Researcher: The target is 6-carboxy-5,6,7,8-tetrahydropterin synthase.

Target sequence: MIYITRKASFNAAHKLSRPDWTEAQNTEVYGKCANPNWHGHNYQLYVTVKGEINPETGFLVDLKWLKDITNTYVVDKIDHKNLNLDVDFMKGKLASTENLAIAIWEELVNLIAESGAQLHSIKIYETENNFVEYFGQ

Starting nanobody sequence: QVQLQESGGGLVQAGGSLRLSCAASGSIFSKYNVTWYRQAPGKQREWVATMANYGATRYASSVEGRFTLSRDNAKNTVYLQMNSLKPEDTAVYYCNLLIDVKRYWGQGTQVTVSS

Structure prediction before any mutation:
């Protein structure tokens, strides 16, 4: 079993807000993250895939391909955009880092399966000190 | 230019079998992986199985042990043998190729499993 990780970076704005709550309710629960003017983060995304080495090529997956698929289906749709307003695969979801990781998993899991590998994990740093990691459960 | 055509769908009783075919132009399946998906009405398209160009196969847990991929390189065709069919297997079945970052789909073939 081989594991390969591709790191990507993107910038996005977001806020934490439930549309069925008042502004006061959102502020009480989410604090500064509920600011109605949104705020931005420089996210670090790690996409880890796993599987067996292809006996014909000697590789699990082509790393350029993994870069290209991640950019096409995830990074190019998020970068320099608003998670609450502009990102279709986040529509209807609280724009938390946990939900972002789950949504990115959903965008990639089948594409990675089509490559013959398996998606192992999505890891996202919202800041340099903390990360969310999702394994598809 | 890439053209995929599924066939072999139909109506079958629970416990029965069907064999689906995915035919393509050229020597596509010796170069690229082929994937089967299915979609029931009102549901998202679900990954079913993938055959690597070098012959390795993987299956969704819901079909493993019941469905089997095979291929005939001379006919440029991949087969999905579906045994022990259940009403839950009722869906339109699609074959798919991923070439670089672009996905190619067939038109689909209906499988209906009656109780």
């Amino acid at each position: 079993m081989i594991y390969i990780t591709r790191k990507a970076s993107f910038n996005a704005a977001h806020k934490l807000s439930r549309p069925d709550w008042t502004e006061a309710q959102n502020t009480e629960v989410y604090g500064k993250c509920a600011n109605p003017n949104w705020h931005g983060h420089n996210y670090q995304l790690y996409v880890t895939v796993k599987g067996e080495i292809n006996p014909e090529t000697g590789f699990l997956v082509d790393l350029k391909w993994l870069k290209d698929i991640t950019n096409t289906y995830v990074v190019d749709k998020i970068d320099h955009k608003n998670l609450n307003l502009d990102v279709d695969f986040m529509k209807g979801k609280l724009a938390s880092t946990e939900n972002l990781a789950i949504a990115i998993w959903e965008e990639l899991v089948n594409l990675i399966a089509e490559s013959g590998a398996q998606l192992h994990s999505i890891k996202i740093y919202e800041t340099e000190n903390n990360f969310v990691e999702y394994f598809g459960q | 230019q890439v053209q995929l055509q599924e066939s072999g769908g139909g109506l079958v009783q629970a416990g029965g079998s069907l064999r689906l075919s995915c035919a393509a132009s050229g020597s596509i399946f010796s170069k690229y992986n082929v994937t089967w998906y299915r979609q029931a009405p009102g549901k998202q398209r679900e990954w079913v199985a993938t055959m690597a160009n070098y012959g390795a196969t993987r299956y969704a847990s819901s079909v493993e042990g019941r469905f089997t991929l095979s291929r005939d390189n001379a006919k440029n065709t991949v087969y999905l043998q579906m045994n022990s069919l259940k009403p839950e297997d009722t869906a339109v079945y699609y074959c798919n190729l991923l070439i670089d970052v672009k996905r190619y789909w067939g038109q689909g073939t209906q499988v209906t499993v009656s109780s």

Modeller: Every structure and binding effect discussed here is inferred by computation, and none is measured.

Researcher: Numbering sequentially along each chain, the first step makes T50K and R58N in the binder's CDR2 and R103W in CDR3. What happens?

Modeller: Predicted binding is much weaker, so the starting sequence remains the working design. There, Thr50 hydrogen-bonds to the backbone of target Ala113, Arg58 to that of target Ala117, and Arg103 forms a salt bridge with target Glu114. The variant has no reliable placement on the target, and no single mutation can be blamed.

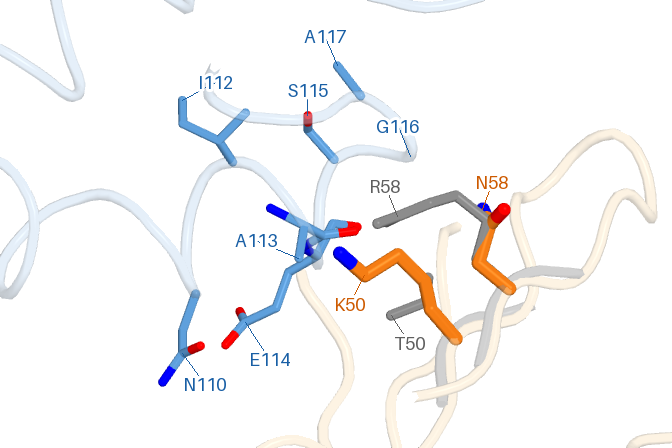
T50K and R58N are overlaid on the earlier pose near target Ala113, Glu114 and Ala117, with old side chains gray, new ones orange and target residues blue. The close-ups each come from a single predicted structure, whose polar contacts are dashed; the description keeps to bonds found in a majority of the models.

Researcher: What about R58M, with D100W and R103M in CDR3?

Modeller: These also give much weaker predicted binding. Trp100 removes a negative charge beside target Asp68, hydrogen-bonds to that residue and lies against target Lys64 and Trp65. But Met103, though still touching target Leu111, cannot form the salt bridge. Met58 rests on target Gly116, and hydrogen bonds to the target backbone at Ala113, Ser115 and Ala117 disappear. These losses may outweigh the gains.

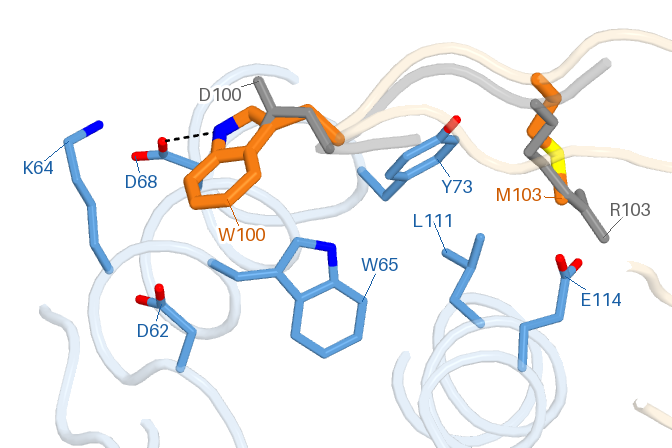
D100W and R103M are shown with target Lys64, Trp65, Asp68, Leu111 and Glu114.

Researcher: And K31D in CDR1, with N53S and A56S in CDR2?

Modeller: Binding is predicted to be far weaker, and the complex has no dependable arrangement. Binder Lys31 and Ala56 make no lasting target contact, and Asn53 only grazes target Asn54 and Glu56, so the contacts don't explain this loss.

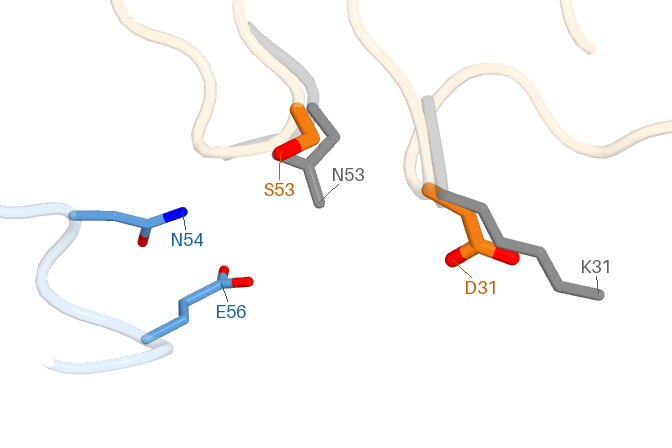
N53S and K31D are overlaid on the earlier pose with target Asn54 and Glu56.

Researcher: How does N33G in CDR1 fare alongside T50G and R103Y?

Modeller: Modelled binding is far weaker. Asn33 hydrogen-bonds to the backbone of target Glu114 and Ser115, next to where Thr50 engages. The glycines remove these side chains and may loosen the binder's backbone, while tyrosine lacks the charge of Arg103. That is inference from the old contacts, since the variant's position is uncertain.

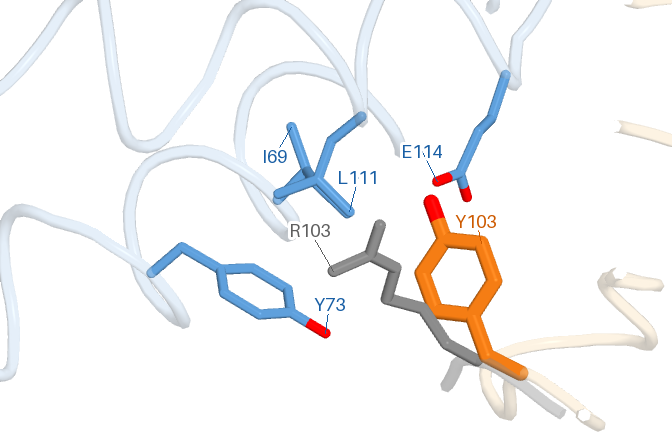
R103Y is overlaid on the earlier pose among target Ile69, Tyr73, Leu111 and Glu114.

Researcher: What comes of T50H and R58Q, with V101S in CDR3?

Modeller: Much weaker predicted binding, without a trustworthy docking. Val101 sits against target Asp68 and Ile69, and its backbone hydrogen-bonds to target Tyr73. Serine would offer less nonpolar surface there, histidine may crowd the space Thr50 occupies, and glutamine has less reach than Arg58. Their effects can't be separated.

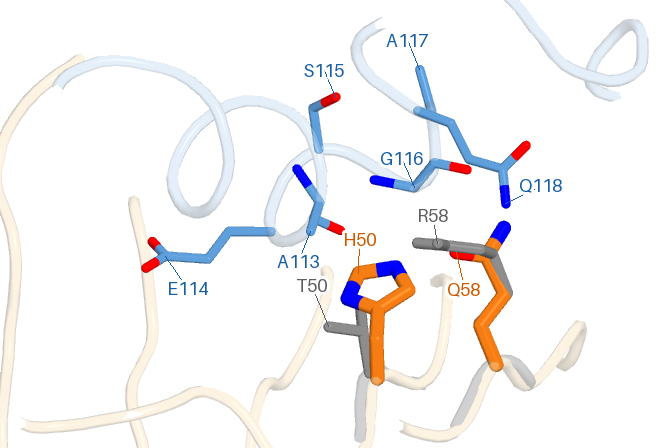
R58Q and T50H are overlaid on the earlier pose beside target Ala113 through Gln118.

Researcher: Suppose the mutations are N53H, R58V and D100Y.

Modeller: Then predicted binding is weaker. Tyr100 hydrogen-bonds to target Lys64 and Asp68, but CDR2 loses contact: His53 has no stable partner, Val58 only brushes target Gly116, and binder Tyr54 leaves target Pro55. Hydrogen bonds to the target backbone at Ala113, Ser115 and Ala117 go too, which may cancel any benefit from the new ring.

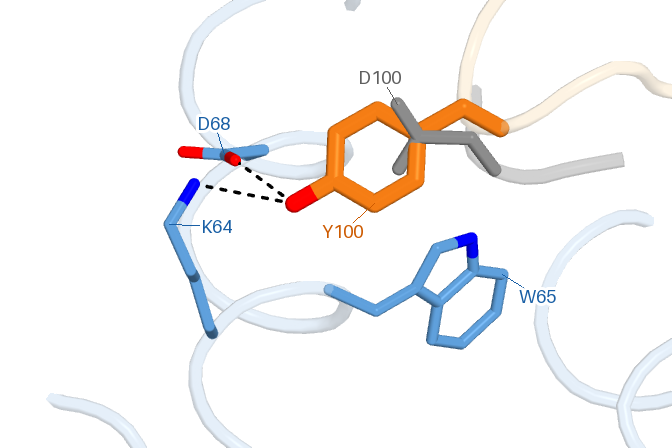
D100Y is shown with target Lys64, Trp65 and Asp68.

Researcher: What does T50N do together with L98M and R103K in CDR3?

Modeller: The combination makes computed binding much weaker. Leu98 fits against target Trp65 and Glu114, and Thr50 and Arg103 also meet that glutamate. The replacements look mild, but changing its neighbours together may spoil the fit. No convincing complex emerges to confirm this.

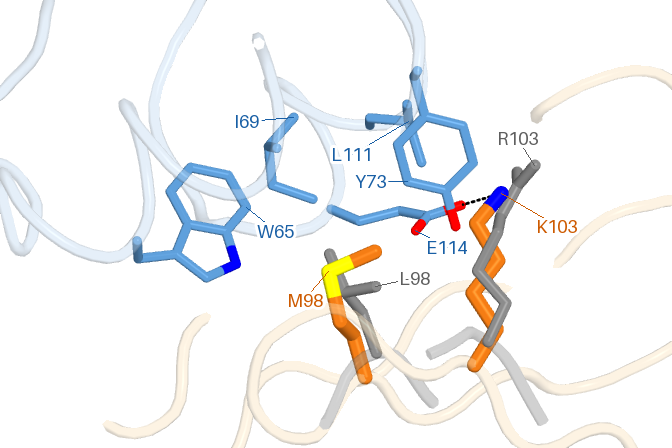
L98M and R103K are shown with target Trp65, Tyr73, Leu111 and Glu114.

Researcher: And T35G alone, in CDR1?

Modeller: Predicted binding is far weaker, and the binder finds no well-defined position. Thr35 lies against target Glu114, and glycine has no side chain to do so. This loss belongs to one mutation, probably through a gap at the interface or a more flexible backbone.

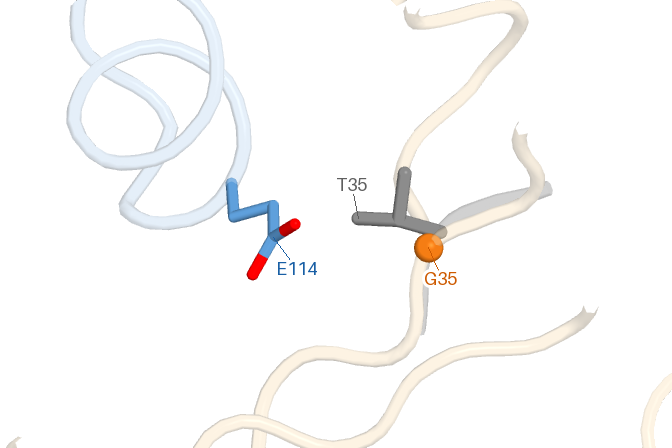
T35G is shown beside target Glu114.

Researcher: How about T35K, D100L and V101M?

Modeller: Again binding is expected to be much weaker. A long lysine may not fit where Thr35 meets target Glu114, despite its complementary charge. Leu100 and Met101 also alter the loop facing target Trp65, Asp68 and Ile69. With the variant's placement unresolved, the cause stays open.

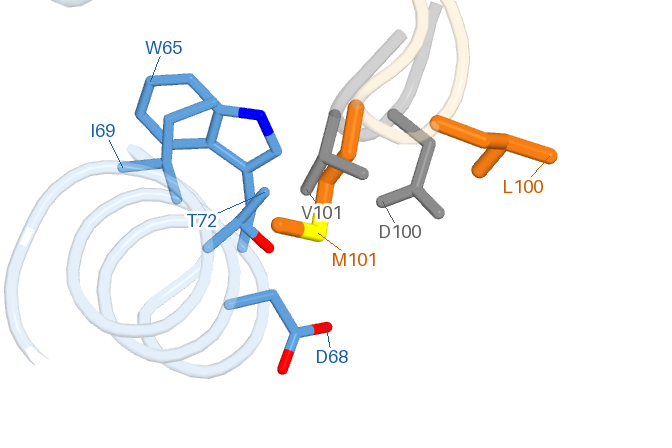
V101M and D100L are overlaid on the earlier pose with target Trp65, Asp68, Ile69 and Thr72.

Researcher: What does T50V do by itself?

Modeller: Predicted binding is stronger, and this becomes the working design. Valine is shaped like threonine, with a methyl in place of the hydroxyl. It gives up the hydrogen bond to the backbone of target Ala113 but stays against target Glu114. Compact packing seems to matter more here than that bond, perhaps because burying a hydroxyl means stripping away its water.

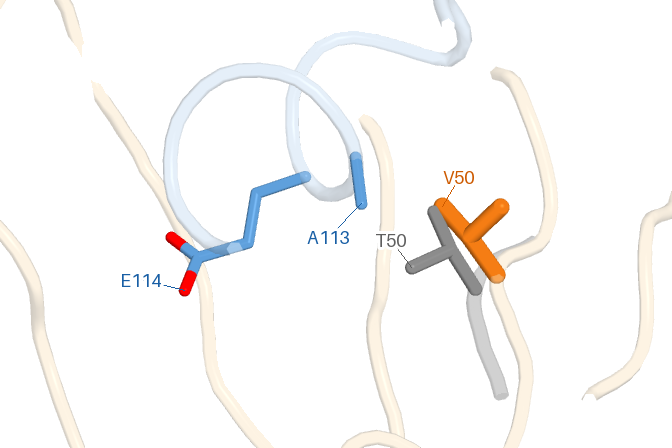
T50V is shown with target Ala113 and Glu114.

Researcher: On that design, what follows from Y54L in CDR2, with L98N and R103I?

Modeller: Far weaker modelled binding, with no settled arrangement. Binder Tyr54 covers a target loop at Asn54, Pro55 and Glu56, and leucine lacks its flat ring. Asn98 puts a polar group in a packing position, and Ile103 cannot pair with the charge of target Glu114. Any of these could contribute.

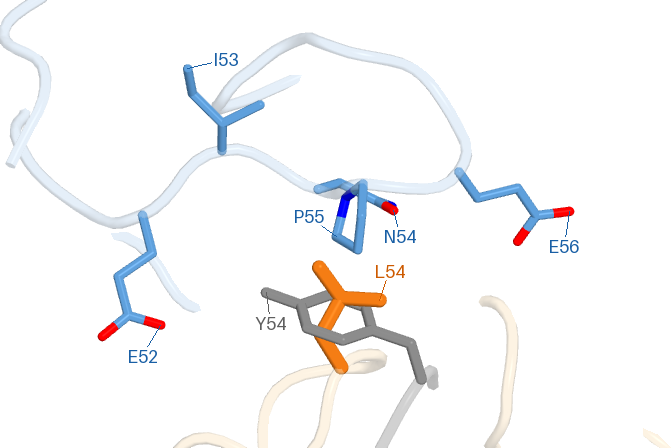
Y54L is shown with target Asn54, Pro55 and Glu56.

Researcher: And Y54H on its own?

Modeller: It leaves predicted binding much weaker. The smaller ring still meets target Pro55 and Glu56 but no longer target Asn54. Elsewhere, binder Leu98 trades target Glu114 for Leu111, and binder Trp47 picks up target Asn110. The target loop apparently suits tyrosine's broader surface.

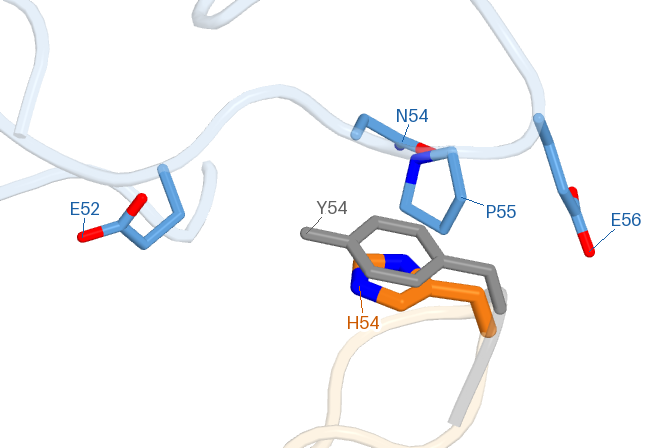
Y54H is shown with target Glu52, Asn54, Pro55 and Glu56.

Researcher: What about N96H, in CDR3?

Modeller: Computed binding is much weaker. Asn96 hardly reaches target Glu114, whereas His96 presses against it and forms a hydrogen bond. Binder Leu98 and Trp47 change contacts as in the previous step, including Leu98 leaving that glutamate, but the contacts don't clearly account for so large a loss.

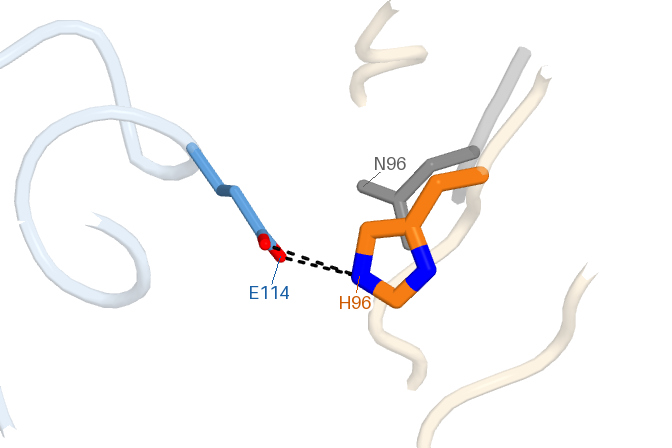
N96H is shown beside target Glu114.

Researcher: What if N96H comes with S30R in CDR1 and A52L in CDR2?

Modeller: Binding is predicted to be stronger, and all three join T50V in the working design. His96 engages target Glu114 as before. Leu52 reaches target Gly116, where alanine made no lasting contact, while position 30 has no stable target partner before or after. Binder Arg58 lets go of target Ala117 and Gln118, and binder Asn33 of target Ser115.

Since N96H alone is unfavorable, S30R, A52L or both make the difference. Leucine covering the exposed backbone of a glycine is a plausible reason, but no variant isolates it.

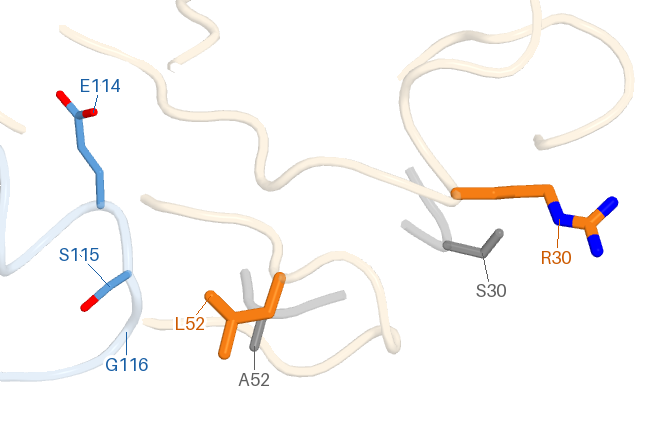
A52L and S30R are shown with target Glu114, Ser115 and Gly116.

Researcher: From there, how do Y54K, V101I and R103Y fare?

Modeller: Predicted binding is far weaker, and the variant can't be placed with confidence. Lysine takes the aromatic ring away from the target loop, and tyrosine removes the salt bridge to target Glu114. Val101 now fits against target Asp68, Ile69 and Thr72, where isoleucine may be too bulky.

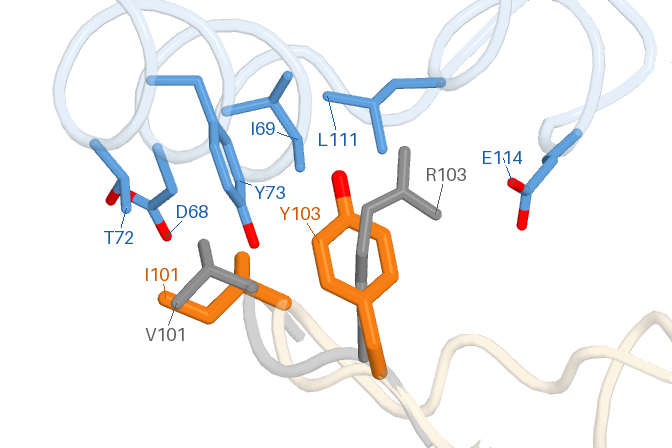
V101I and R103Y are shown with target Asp68, Ile69, Thr72, Tyr73 and Glu114.

Researcher: And L97I, D100G and R103K, all in CDR3?

Modeller: They make predicted binding stronger and are carried forward. Asp100 by now only skims target Trp65 and Ile69, whereas Gly100 makes a backbone hydrogen bond to that tryptophan. Lys103 lies against target Tyr73, giving up arginine's salt bridge and its contact with target Leu111. Ile97 just reaches target Glu114, where Leu97 had no lasting contact.

Binder Thr35 also gains a hydrogen bond to that glutamate, and binder Leu98 returns to it, leaving target Trp65 and Ile69. Glycine may let the loop settle while removing a negative charge near target Asp68, but the credit belongs to the group.

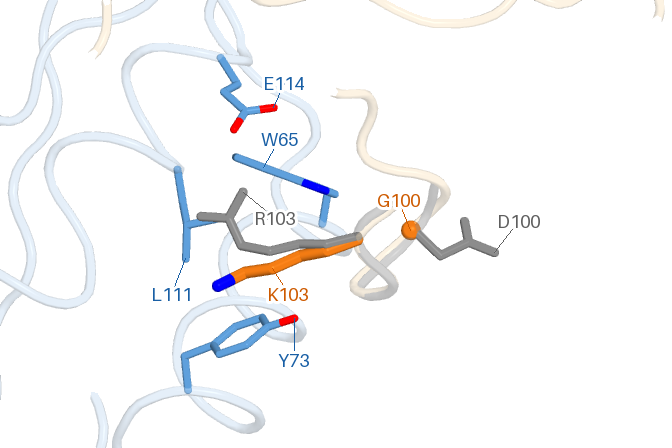
R103K and D100G are shown with target Trp65, Tyr73, Leu111 and Glu114.

Researcher: Which design is best overall?

Modeller: This one, carrying S30R, T50V, A52L, N96H, L97I, D100G and R103K. Its predicted binding is much stronger than the starting design's, and its interface is modelled with confidence.

Final sequence: QVQLQESGGGLVQAGGSLRLSCAASGSIFRKYNVTWYRQAPGKQREWVAVMLNYGATRYASSVEGRFTLSRDNAKNTVYLQMNSLKPEDTAVYYCHILIGVKKYWGQGTQVTVSS

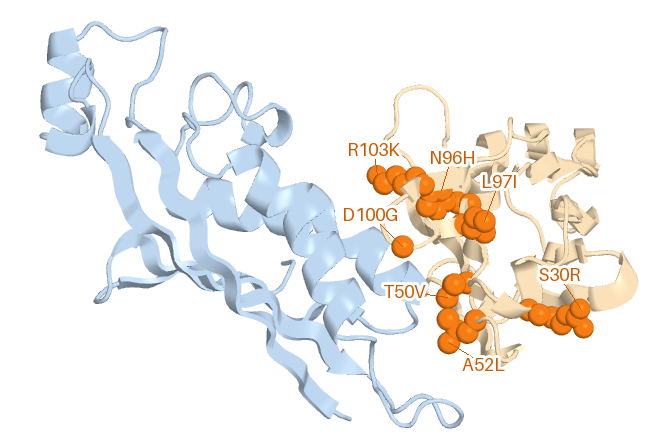
The whole final complex is shown with the target pale blue, the binder pale orange and side chains that differ from the start as orange spheres.

Researcher: So what does this target want from a binder?

Modeller: The predictions favor a close fit around Glu114, on a target helix. Binder Thr35, His96 and framework Tyr37 hydrogen-bond to it, Asn33 holds its backbone, and Val50 and Leu98 supply nonpolar packing. Framework Trp47 covers neighbouring target Ala113. A salt bridge to the glutamate is dispensable in the final design, and His96 and Lys103 are favored only in particular combinations.

Around that centre, they favor tyrosine at binder position 54 over the target's Asn54 to Glu56 loop, and leucine at 52 against target Gly116. In CDR3, Gly100 and a compact Val101 offer backbone hydrogen bonds to target Trp65 and Tyr73.

They argue against removing the side chain at binder position 35 or replacing Tyr54 with histidine. Bulky residues at 100, uncharged ones at 103, and glycine or larger polar ones at 50 appear only in variants with weaker predicted binding, though always alongside other mutations.